# Mutating an antibody Fv against a nucleotidyl transferase domain protein

The target was a polymerase nucleotidyl transferase domain-containing protein from Chloroflexota.

Target sequence: MPKRIPANIRKLMKELKEGLARIYGDKLKAVYLYGSYARGDYREGSDVDVMVLLKNYRDYWREYHRSSDYISDISLKYDVTVSYILIKEIQWKEEDKPVVRNIRREGLPA

Starting Fv, numbered sequentially along each chain: VH: QVQLVQSGAEVKKPGASVKVSCKAFGYNFTSSFTHWVRQAPGQGLEWVGWIHGNSGIVNYAQKFQGRVTMTRDTSISTAYMELSRLRSDDTAVYYCARLKLTPRDKDIWGQGTMVTVSS VL: DIQMTQSPSSVSASVGDRVTIACRASESYSDSANWYQQRPGKAPQLLIYATDNLQSGVPSRFSGSGSGTDFTLTINSLQPEDFATYYCQQGDMLNYTFGGGTKLEIK

Predicted structure:
């Protein structure tokens, strides 16, 4: 993760990836930082925007909720708000939607 | 109190554009996704898209690609939906909503904004 | 795009009746669906999330079931306030779709 990203956010993203790997195991393919921190136009109080790339899932809500308590805990630990979305590997490779294009363009792998 | 408050009714001619606003109260707008859903008179609900408050990243239903633009102003916790090249079949109530993400969340819906497109 | 088909499109029923509304997705995009109630002139309200979970404040006479592409909303012992239009809804963060709706009318 580039050094232009604040040190606390770099540490957060590393810890977050490790924790999500414990939750999702082999399902976890990548974790991306995007949004204002990735672009460099963040301000005090800006959210930390995260995309969690999973191999596959049958139910978005179930997979989202598996990590929601952990995300809340790490947000409290770092005194930031972590906002996250899940994307399947097939959607990441094949979907031509603005959200996927934007994260491909600006996203930084944890 | 947690609520979404939308701008007032609009009457437009075919070919014009409309921009509807949606101001959030009582929750963290920047960490939320604001959805837009429309309903033509006597018809069902139709998802238009969402915008993420902090990132400004958008996602649109295929039907609206190329005609809809969603924006936001984080300083006033407000989302906007602009629909261009209006047709008579764009006549609808346009709702903004924060849809439930976690078991602890609730859906929050705006009051709706009637957009009438007539010649 | 995913289509969600509801049946019936309308139903007439009496207070006290049991009503079942069906919803079918055109493909298996998610294993769960939500249900919304909309009273005339009002915004939709979430009733059921993740197929069979009652949203806080929703009476227990409402229930949901289903999986894959087929989902059901059941209303036991209809009350006067239940006469409304009901929508199923499915989505992940990339796609959201509502069913066409089922209007429940007083007989």
């Amino acid at each position: 993760m580039p050094k232009r990203i604040p040190a606390n956010i770099r540490k957060l993203m590393k810890e977050l990836k490790e924790g999500l790997a414990r939750i999702y195991g082999d399902k976890l393919k990548a974790v991306y930082l995007y949004g204002s921190y990735a672009r460099g136009d963040y301000r005090e109080g800006s959210d930390v925007d995260v995309m969690v790339l999973l191999k596959n899932y049958r139910d978005y809500w179930r997979e989202y909720h598996r990590s929601s308590d952990y995300i809340s805990d790490i947000s409290l630990k770092y005194d930031v708000t972590v906002s996250y979305i899940l994307i399947k590997e097939i959607q990441w490779k094949e979907e031509d939607k603005p959200v996927v294009r934007n994260i491909r363009r600006e996203g930084l792998p944890a | 109190q947690v609520q979404l408050v939308q701008s007032g009714a609009e009457v437009k001619k075919p070919g014009a554009s409309v921009k509807v606003s949606c101001k959030a109260f009582g929750y963290n707008f920047t960490s939320s996704f604001t959805h837009w859903v429309r309903q033509a008179p006597g018809q069902g609900l139709e998802w238009v898209g969402w915008i993420h408050g902090n990132s400004g990243i958008v996602n649109y239903a295929q039907k609206f690609q190329g005609r809809v633009t969603m924006t936001r102003d984080t300083s006033i916790s407000t989302a906007y939906m602009e629909l261009s090249r209006l047709r008579s079949d764009d006549t609808a109530v346009y709702y903004c909503a924060r849809l439930k993400l976690t078991p602890r969340d609730k859906d929050i819906w705006g009051q709706g904004t009637m957009v009438t497109v007539s010649s | 795009d995913i289509q969600m088909t509801q049946s019936p499109s309308s139903v007439s029923a009496s207070v006290g009746d049991r009503v079942t509304i069906a919803c079918r997705a055109s493909e298996s995009y998610s294993d769960s669906a939500n249900w919304y109630q909309q009273r005339p002139g009002k915004a939709p309200q979430l009733l059921i999330y993740a197929t069979d979970n009652l949203q806080s404040g929703v009476p227990s006479r409402f229930s949901g079931s289903g999986s894959g592409t087929d989902f059901t909303l059941t209303i036991n012992s209809l009350q006067p306030e239940d006469f409304a239009t009901y929508y199923c809804q499915q989505g992940d963060m990339l796609n959201y779709t509502f069913g066409g709706g089922t209007k429940l009318e007083i007989k």

Nothing was measured experimentally; all structures and binding effects were computational predictions.

## Heavy I57L

Heavy Ile57, in CDR-H2, rested against target Tyr34, Val99 and Asn102. Binding with I57L was predicted to hold, and the starting Fv remained the working design. Leucine kept those partners and reached target Ile103, which suggested that this largely hydrophobic patch tolerated different branching without rewarding the extra contact.

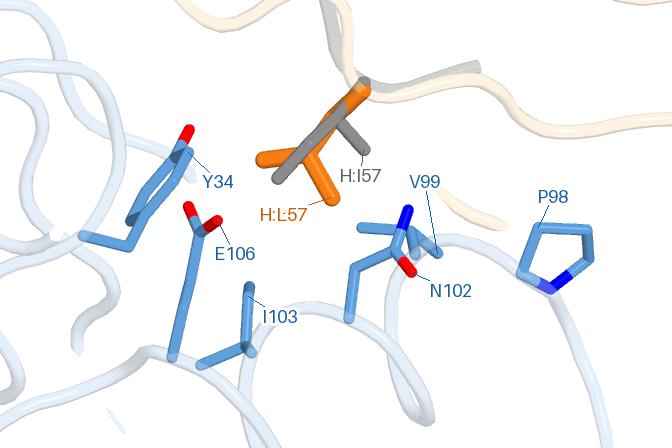
Heavy I57L near target Tyr34, Val99, Asn102 and Ile103, with the old side chain gray, the new one orange and target residues blue. These views use one predicted model apiece and draw its polar contacts as dashes; the text counts only contacts that most of the models share.

## Light L94F

Light Leu94, in CDR-L3, lay against target Ile87, Gln91, Glu95 and Val99, and its backbone hydrogen-bonded to Lys97. With L94F, the models suggested, the binder might well bind less avidly, so leucine stayed. Phenylalanine lost Glu95 while keeping the other contacts; its rigid ring probably followed this surface less well.

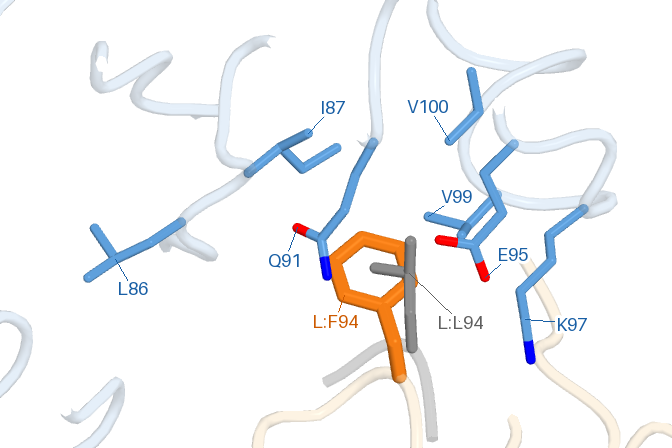
Light L94F among target Ile87, Gln91, Glu95, Lys97 and Val99.

## Heavy T34N

Heavy Thr34, in CDR-H1, had no persistent contact with the target. All told, the T34N mutant was predicted to bind no differently, and it was not retained. Asparagine also found no partner, which probably explained the indifference.

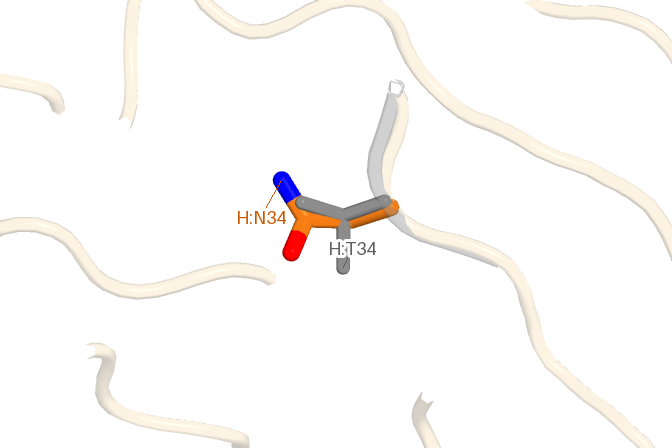
Heavy T34N, with no target residue close enough to draw.

## Heavy T30K and V58R, light S32K and L94H

Heavy Thr30 (CDR-H1) hydrogen-bonded to target Asp47, and light Ser32 (CDR-L1) to target Asp59. Heavy Val58 (CDR-H2) touched target Pro98 and paired backbones with Val99, while light Leu94 covered the patch around target Ile87. Predicted binding with these four mutations worsened greatly, and they were discarded.

Both lysines merely grazed the aspartates, so opposite charge did not replace the lost hydrogen bonds. Heavy Arg58 kept its backbone bond but left target Pro98. Light His94 exchanged target Glu95 and Val99 for Tyr60 and the Leu86 backbone. Any of these changes could have contributed.

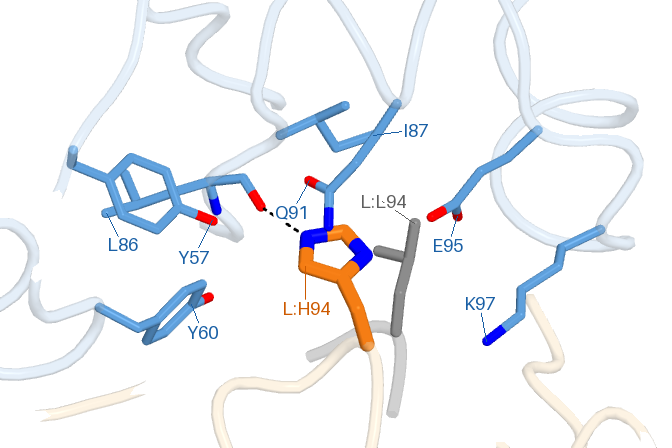
Light L94H near target Tyr60, Leu86, Ile87 and Gln91.

## Heavy N54E, I57L and L101I, light S32D

Heavy Asn54 (CDR-H2) touched target Asp47 and hydrogen-bonded to Asp49. Heavy Leu101 (CDR-H3) lay on target Trp61 and Tyr64, with a backbone bond to His65. Heavy Ile57 and light Ser32 had the partners already described. With this set, the binder was expected to bind less avidly, and the working design stood.

Heavy Glu54 gained a hydrogen bond to target Ser36, and light Asp32 a salt bridge to target Arg62, but they sat near target Asp49 and Asp59, respectively. Repulsion plausibly outweighed the gains, although heavy Ile101 also lost the bond to target His65. I57L alone had been neutral.

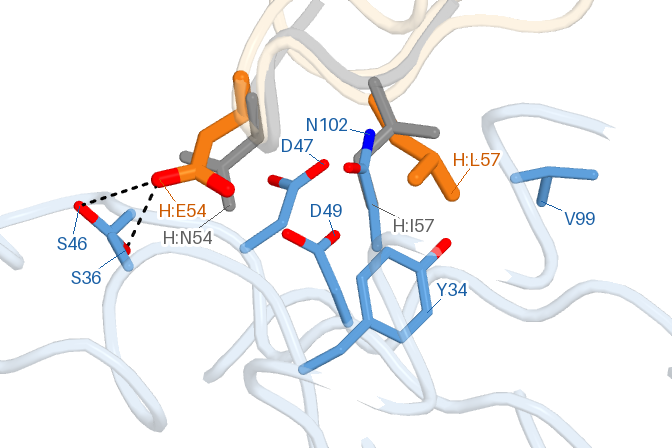
Heavy I57L and N54E near target Tyr34, Ser36, Asp47, Asp49 and Val99.

## Heavy I57F

Heavy Ile57, on target Tyr34, Val99 and Asn102, was replaced by an aromatic residue. All told, the I57F mutant was computed to bind much as before, and it was set aside. The ring additionally reached target Ile103 and Glu106, but light Leu94 traded target Ile87, Glu95 and Val99 for Val100. Gains and losses may have cancelled.

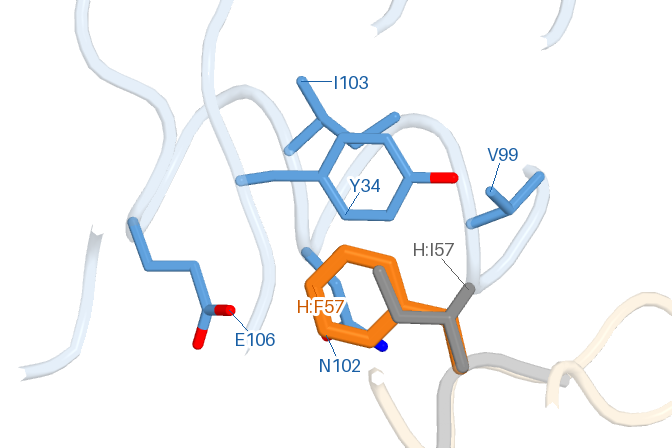
Heavy I57F beside target Tyr34, Val99, Asn102, Ile103 and Glu106.

## Light S32T

Light Ser32 hydrogen-bonded to target Asp59. Modelled binding with S32T held, and serine stayed. Threonine preserved the bond and added packing, while light Ser30 bonded to target Asp59 and light Asp31 bridged to target Arg62. The shared hydroxyl probably made the exchange tolerable, though the added contacts brought no evident benefit.

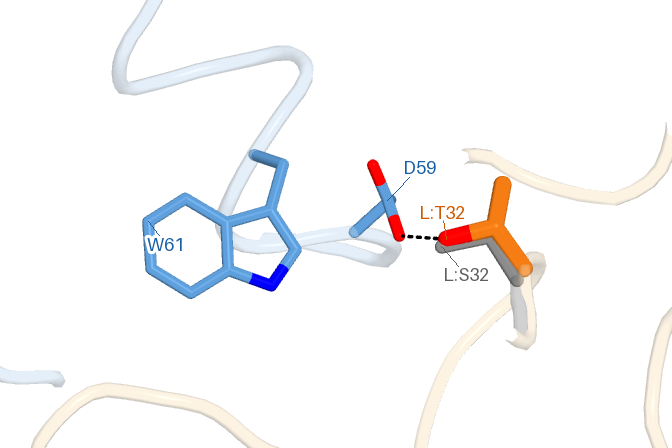
Light S32T beside target Asp59 and Trp61.

## Heavy F33T, N54F and V58G, light S32G

Heavy Phe33 (CDR-H1) leaned on target Ile85, heavy Asn54 on target Asp47 and Asp49, and heavy Val58 on target Pro98 and Val99; light Ser32 bonded to target Asp59. With these mutations, the binder was predicted to bind far less avidly, and none was kept.

The mutant could not be placed reliably on the target, leaving its contacts unknown. Shrinking contact residues while putting a bulky ring beside aspartates may have disrupted the fit.

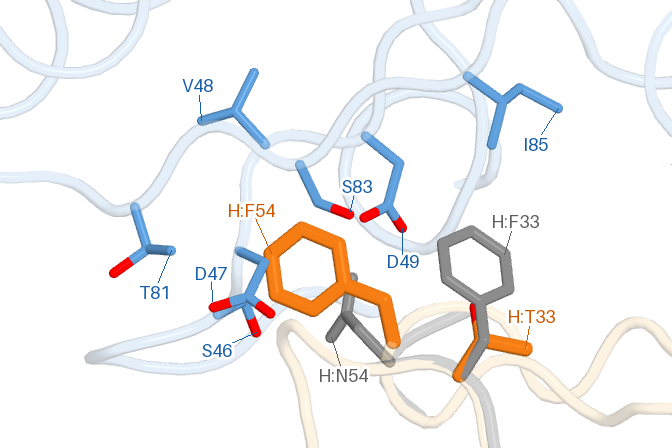
Heavy N54F and F33T, laid onto the earlier design's pose, near target Asp47, Asp49, Ser83 and Ile85.

## Heavy I57V

This mutation shortened heavy Ile57 by one carbon where it met target Tyr34, Val99 and Asn102. All told, the I57V mutant was predicted to bind more strongly, and it became the working design.

Valine kept the same partners. Elsewhere, heavy Asn59 gained contact with target Lys97 and light Asp31 with target Asp59, while heavy Ser31 lost its backbone bond to target Asp47 and heavy Ser55 left target Tyr34. These shifts offered no clear explanation, but since leucine and phenylalanine had been neutral, a smaller side chain perhaps let the loop settle better.

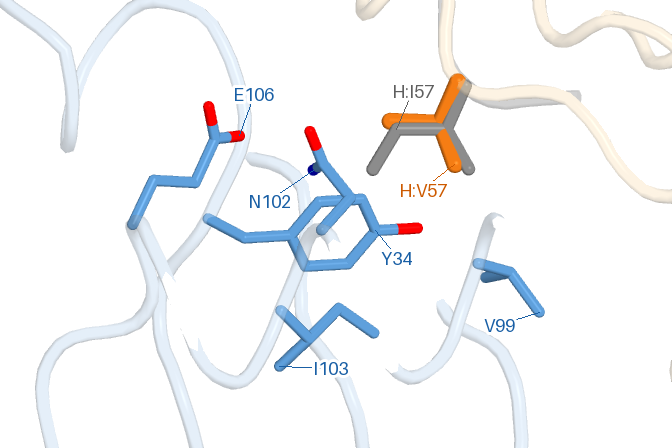
Heavy I57V against target Tyr34, Val99 and Asn102.

## Heavy L101Y, light S30L, D31L and L94I

Heavy Leu101 now touched target Trp61, and light Leu94 still spanned target Ile87 and Val99. In CDR-L1, light Ser30 hydrogen-bonded to target Asp59, and light Asp31 formed a salt bridge and backbone bond with target Arg58. Computed binding with this combination worsened sharply, and it was dropped.

Heavy Tyr101 added target Tyr64, but the new light-chain leucines gave up the Asp59 bond and the salt bridge, and light Ile94 lost target Val99. Hydrophobic residues probably suited the charged target loop poorly, though no single cause was isolated.

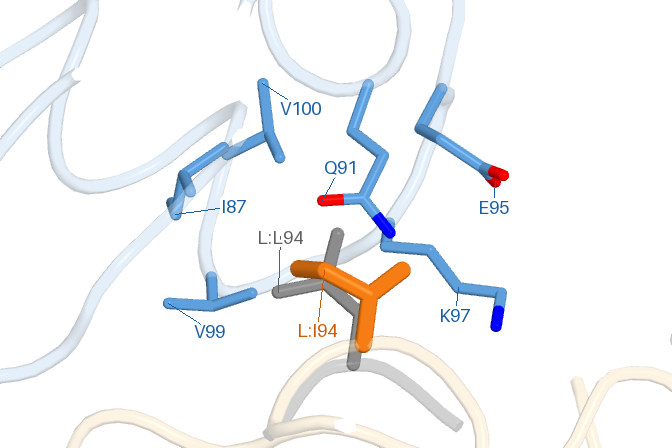
Light L94I among target Ile87, Gln91, Glu95 and Val99.

## Heavy N54S

Heavy Asn54 touched target Asp47 and hydrogen-bonded to Asp49. With N54S, the predictions indicated, the binder might well bind more avidly, and the mutation joined I57V in the working design.

Serine gave up Asp49 and bonded to the backbone of target Asp47. Neighboring heavy His52 also engaged Asp47, although some packing was lost elsewhere, including heavy Phe33 on target Ile85. A small hydroxyl side chain seemingly let CDR-H2 fit the acidic patch more closely.

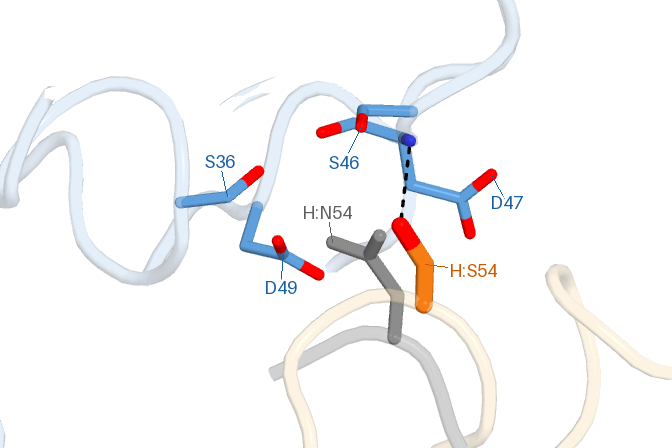
Heavy N54S near target Ser36, Ser46, Asp47 and Asp49.

## Light Q55E

Light Gln55, in CDR-L2, made no lasting contact with the target. Binding with Q55E was predicted to hold, and glutamine stayed. Glutamate likewise had no partner, so its charge was probably too remote to matter.

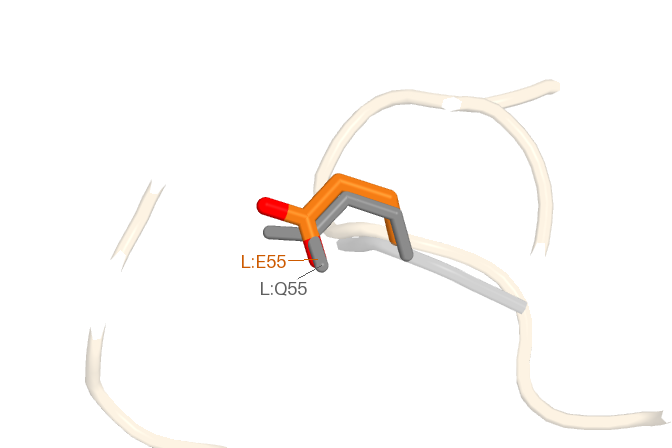
Light Q55E, with no target residue near enough to show.

## Heavy S54R and S55R, light D31Y and S32G

Heavy Ser54 engaged target Asp47, and the backbone of heavy Ser55 bonded to target Arg39. Light Asp31 and Ser32 held the target loop at Arg58 and Asp59. With these four mutations, the binder was expected to bind far less avidly, and the working design was unchanged.

No dependable model of the complex emerged. Crowding by the arginines and loss of polar contacts in CDR-L1 were possible causes.

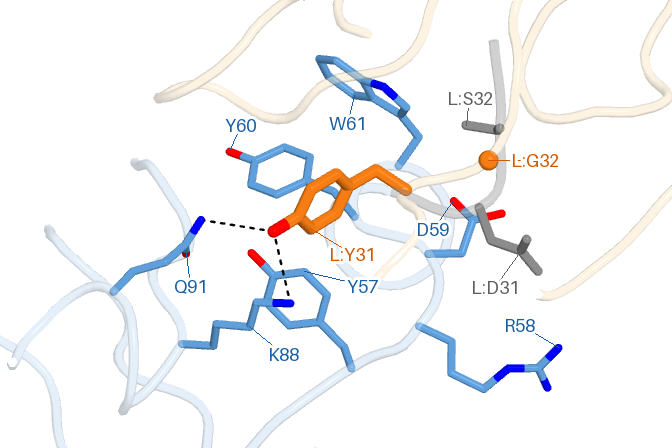
Light D31Y and S32G near target Arg58, Asp59, Tyr60 and Trp61.

## Heavy N28T, S31H and H52K, light D52S

Heavy Ser31 (CDR-H1) hydrogen-bonded to target Asp47, and heavy His52 (CDR-H2) to target Asp47, Asp49 and Ser83. Heavy Asn28 (CDR-H1) and light Asp52 (CDR-L2) had no regular partners. All told, this mutant was predicted to bind more strongly, and all four mutations were carried forward.

Heavy Lys52 formed salt bridges with target Asp47 and Asp49, while heavy His31 packed against and hydrogen-bonded to target Asp47 and Thr81. Heavy Ser55 gained target Gly35 and Asp49, though heavy Ser54 lost its bond to the target backbone. The other two new residues remained without partners. A positive charge and further hydrogen bonding at the acidic patch were the likeliest explanation, but no mutation was tested alone.

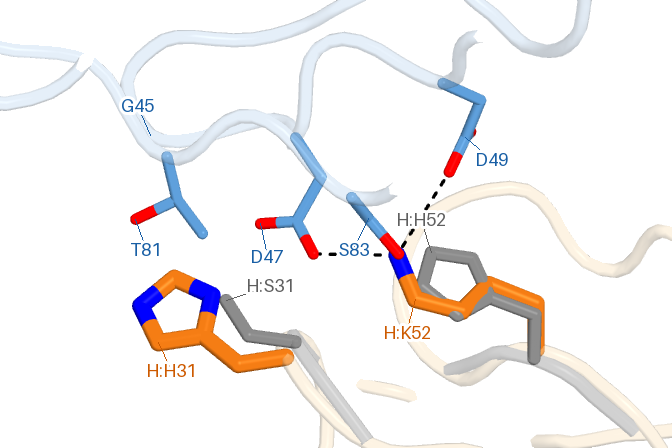
Heavy H52K and S31H facing target Asp47, Asp49, Thr81 and Ser83.

## Heavy S54R, light Y29R, S30G and D31E

Heavy Ser54 rested on target Asp47. Light Tyr29, Ser30 and Asp31 hydrogen-bonded to target Gln91, Asp59 and the Arg58 backbone, respectively. Predicted binding with these mutations worsened greatly, and they were rejected.

Heavy Arg54 made a salt bridge to target Asp47, but heavy His31 lost its bonds to target Asp47 and Thr81. Light Arg29 and Glu31 turned to target Lys88, and light Gly30 only brushed the surface. The new salt bridges apparently could not repay the hydrogen bonds lost.

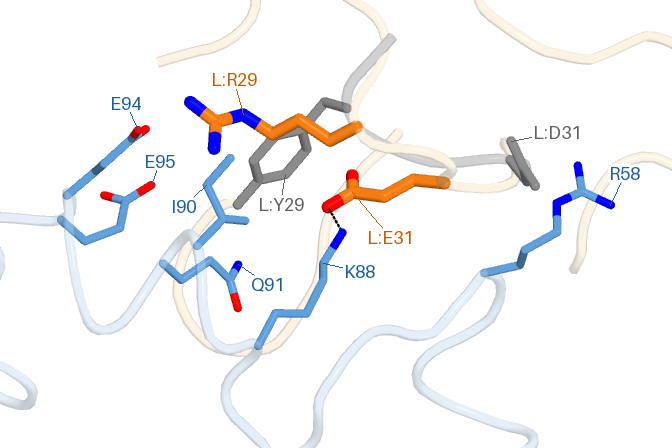
Light D31E and Y29R, with the old binder laid onto the new pose, near target Arg58, Lys88 and Gln91.

## Heavy N59Y

Heavy Asn59, in CDR-H2, touched target Val99 and hydrogen-bonded to its backbone. With N59Y, the binder was predicted to bind far less avidly, so asparagine stayed.

Tyrosine bonded to target Lys97 and lay across Lys97, Pro98 and Val99. However, the asparagine's bond vanished, as did the backbone pairing of heavy Val58 with target Val99 and the packing of heavy Val57 on that residue. The ring probably wedged the backbones apart.

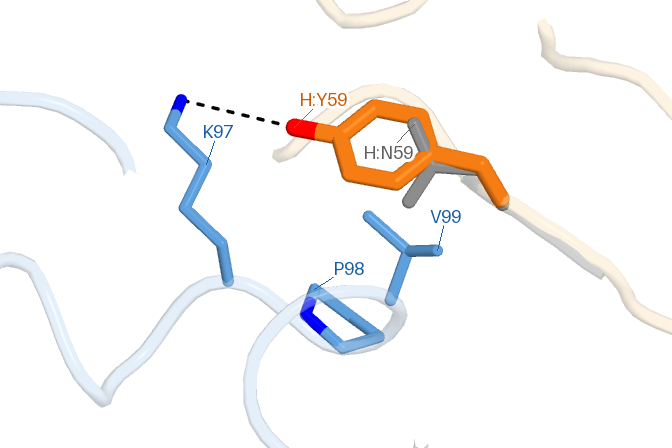
Heavy N59Y against target Lys97, Pro98 and Val99.

## Heavy S55R

Heavy Ser55 sat against target Gly35 and hydrogen-bonded to Asp49 and, through its backbone, to Arg39. All told, the S55R mutant was computed to bind far more weakly, and serine stayed.

Arginine kept the backbone bond and formed a salt bridge with target Asp41, but abandoned Gly35 and Asp49. Heavy Val57 also left target Val99, and heavy Asn59 lost its hydrogen bond there. The long side chain likely did not fit the serine's niche and shifted the loop.

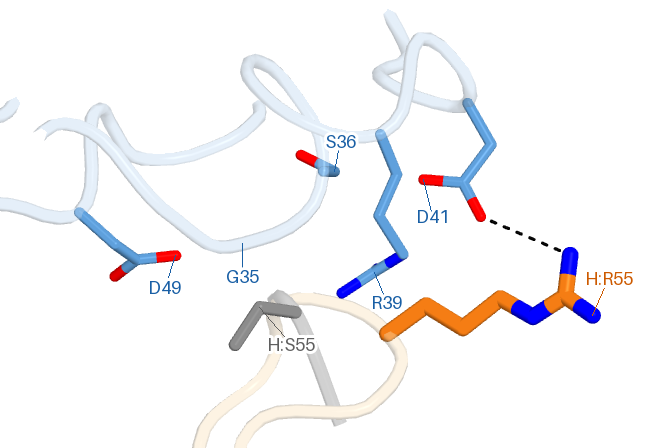
Heavy S55R near target Gly35, Arg39, Asp41 and Asp49.

## Heavy N28T, S31H, H52K, N54S and I57V with light D52S

The best design carried these six mutations and was predicted to bind far better than the starting Fv, with a confidently modelled interface.

Final sequence: VH: QVQLVQSGAEVKKPGASVKVSCKAFGYTFTHSFTHWVRQAPGQGLEWVGWIKGSSGVVNYAQKFQGRVTMTRDTSISTAYMELSRLRSDDTAVYYCARLKLTPRDKDIWGQGTMVTVSS VL: DIQMTQSPSSVSASVGDRVTIACRASESYSDSANWYQQRPGKAPQLLIYATSNLQSGVPSRFSGSGSGTDFTLTINSLQPEDFATYYCQQGDMLNYTFGGGTKLEIK

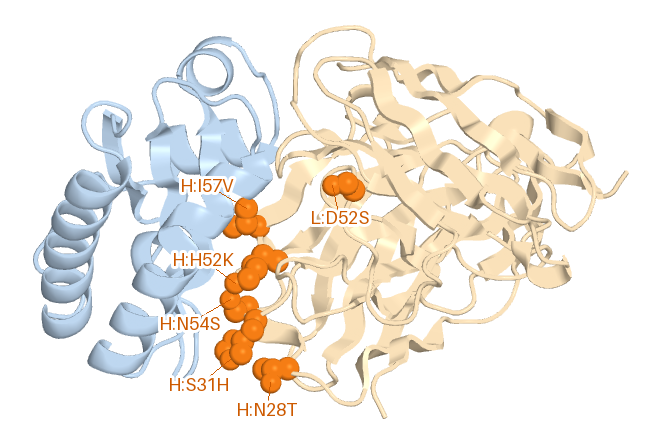
The final complex, with the target pale blue, the binder pale orange and side chains that differ from the start as orange spheres.

## What this target wants from a binder

At target Asp47 and Asp49, the predictions favored lysine at heavy 52 and histidine at heavy 31, introduced together, alongside small serines at heavy 54 and 55. Positive charge needed the appropriate position: arginine at heavy 55 was strongly disfavored, and every combination with arginine, glutamate or phenylalanine at heavy 54 fared worse.

Around target Tyr34 and Val99, they favored a compact valine at heavy 57, an intact backbone bond from heavy 58, and asparagine over tyrosine at heavy 59. Heavy Phe33, Trp50 and Leu101 and light Met93 supplied hydrophobic packing, although their individual contributions were not isolated.

On the light chain, the models preferred leucine to phenylalanine at 94, and polar residues at 29 to 32 facing target Arg58, Asp59 and Gln91, with serine or threonine at light 32. The evidence for that loop came mostly from combined mutations. Overall, the predictions argued against placing new acids beside the target's aspartates, and against bulky residues that gained contacts at the expense of existing hydrogen bonds.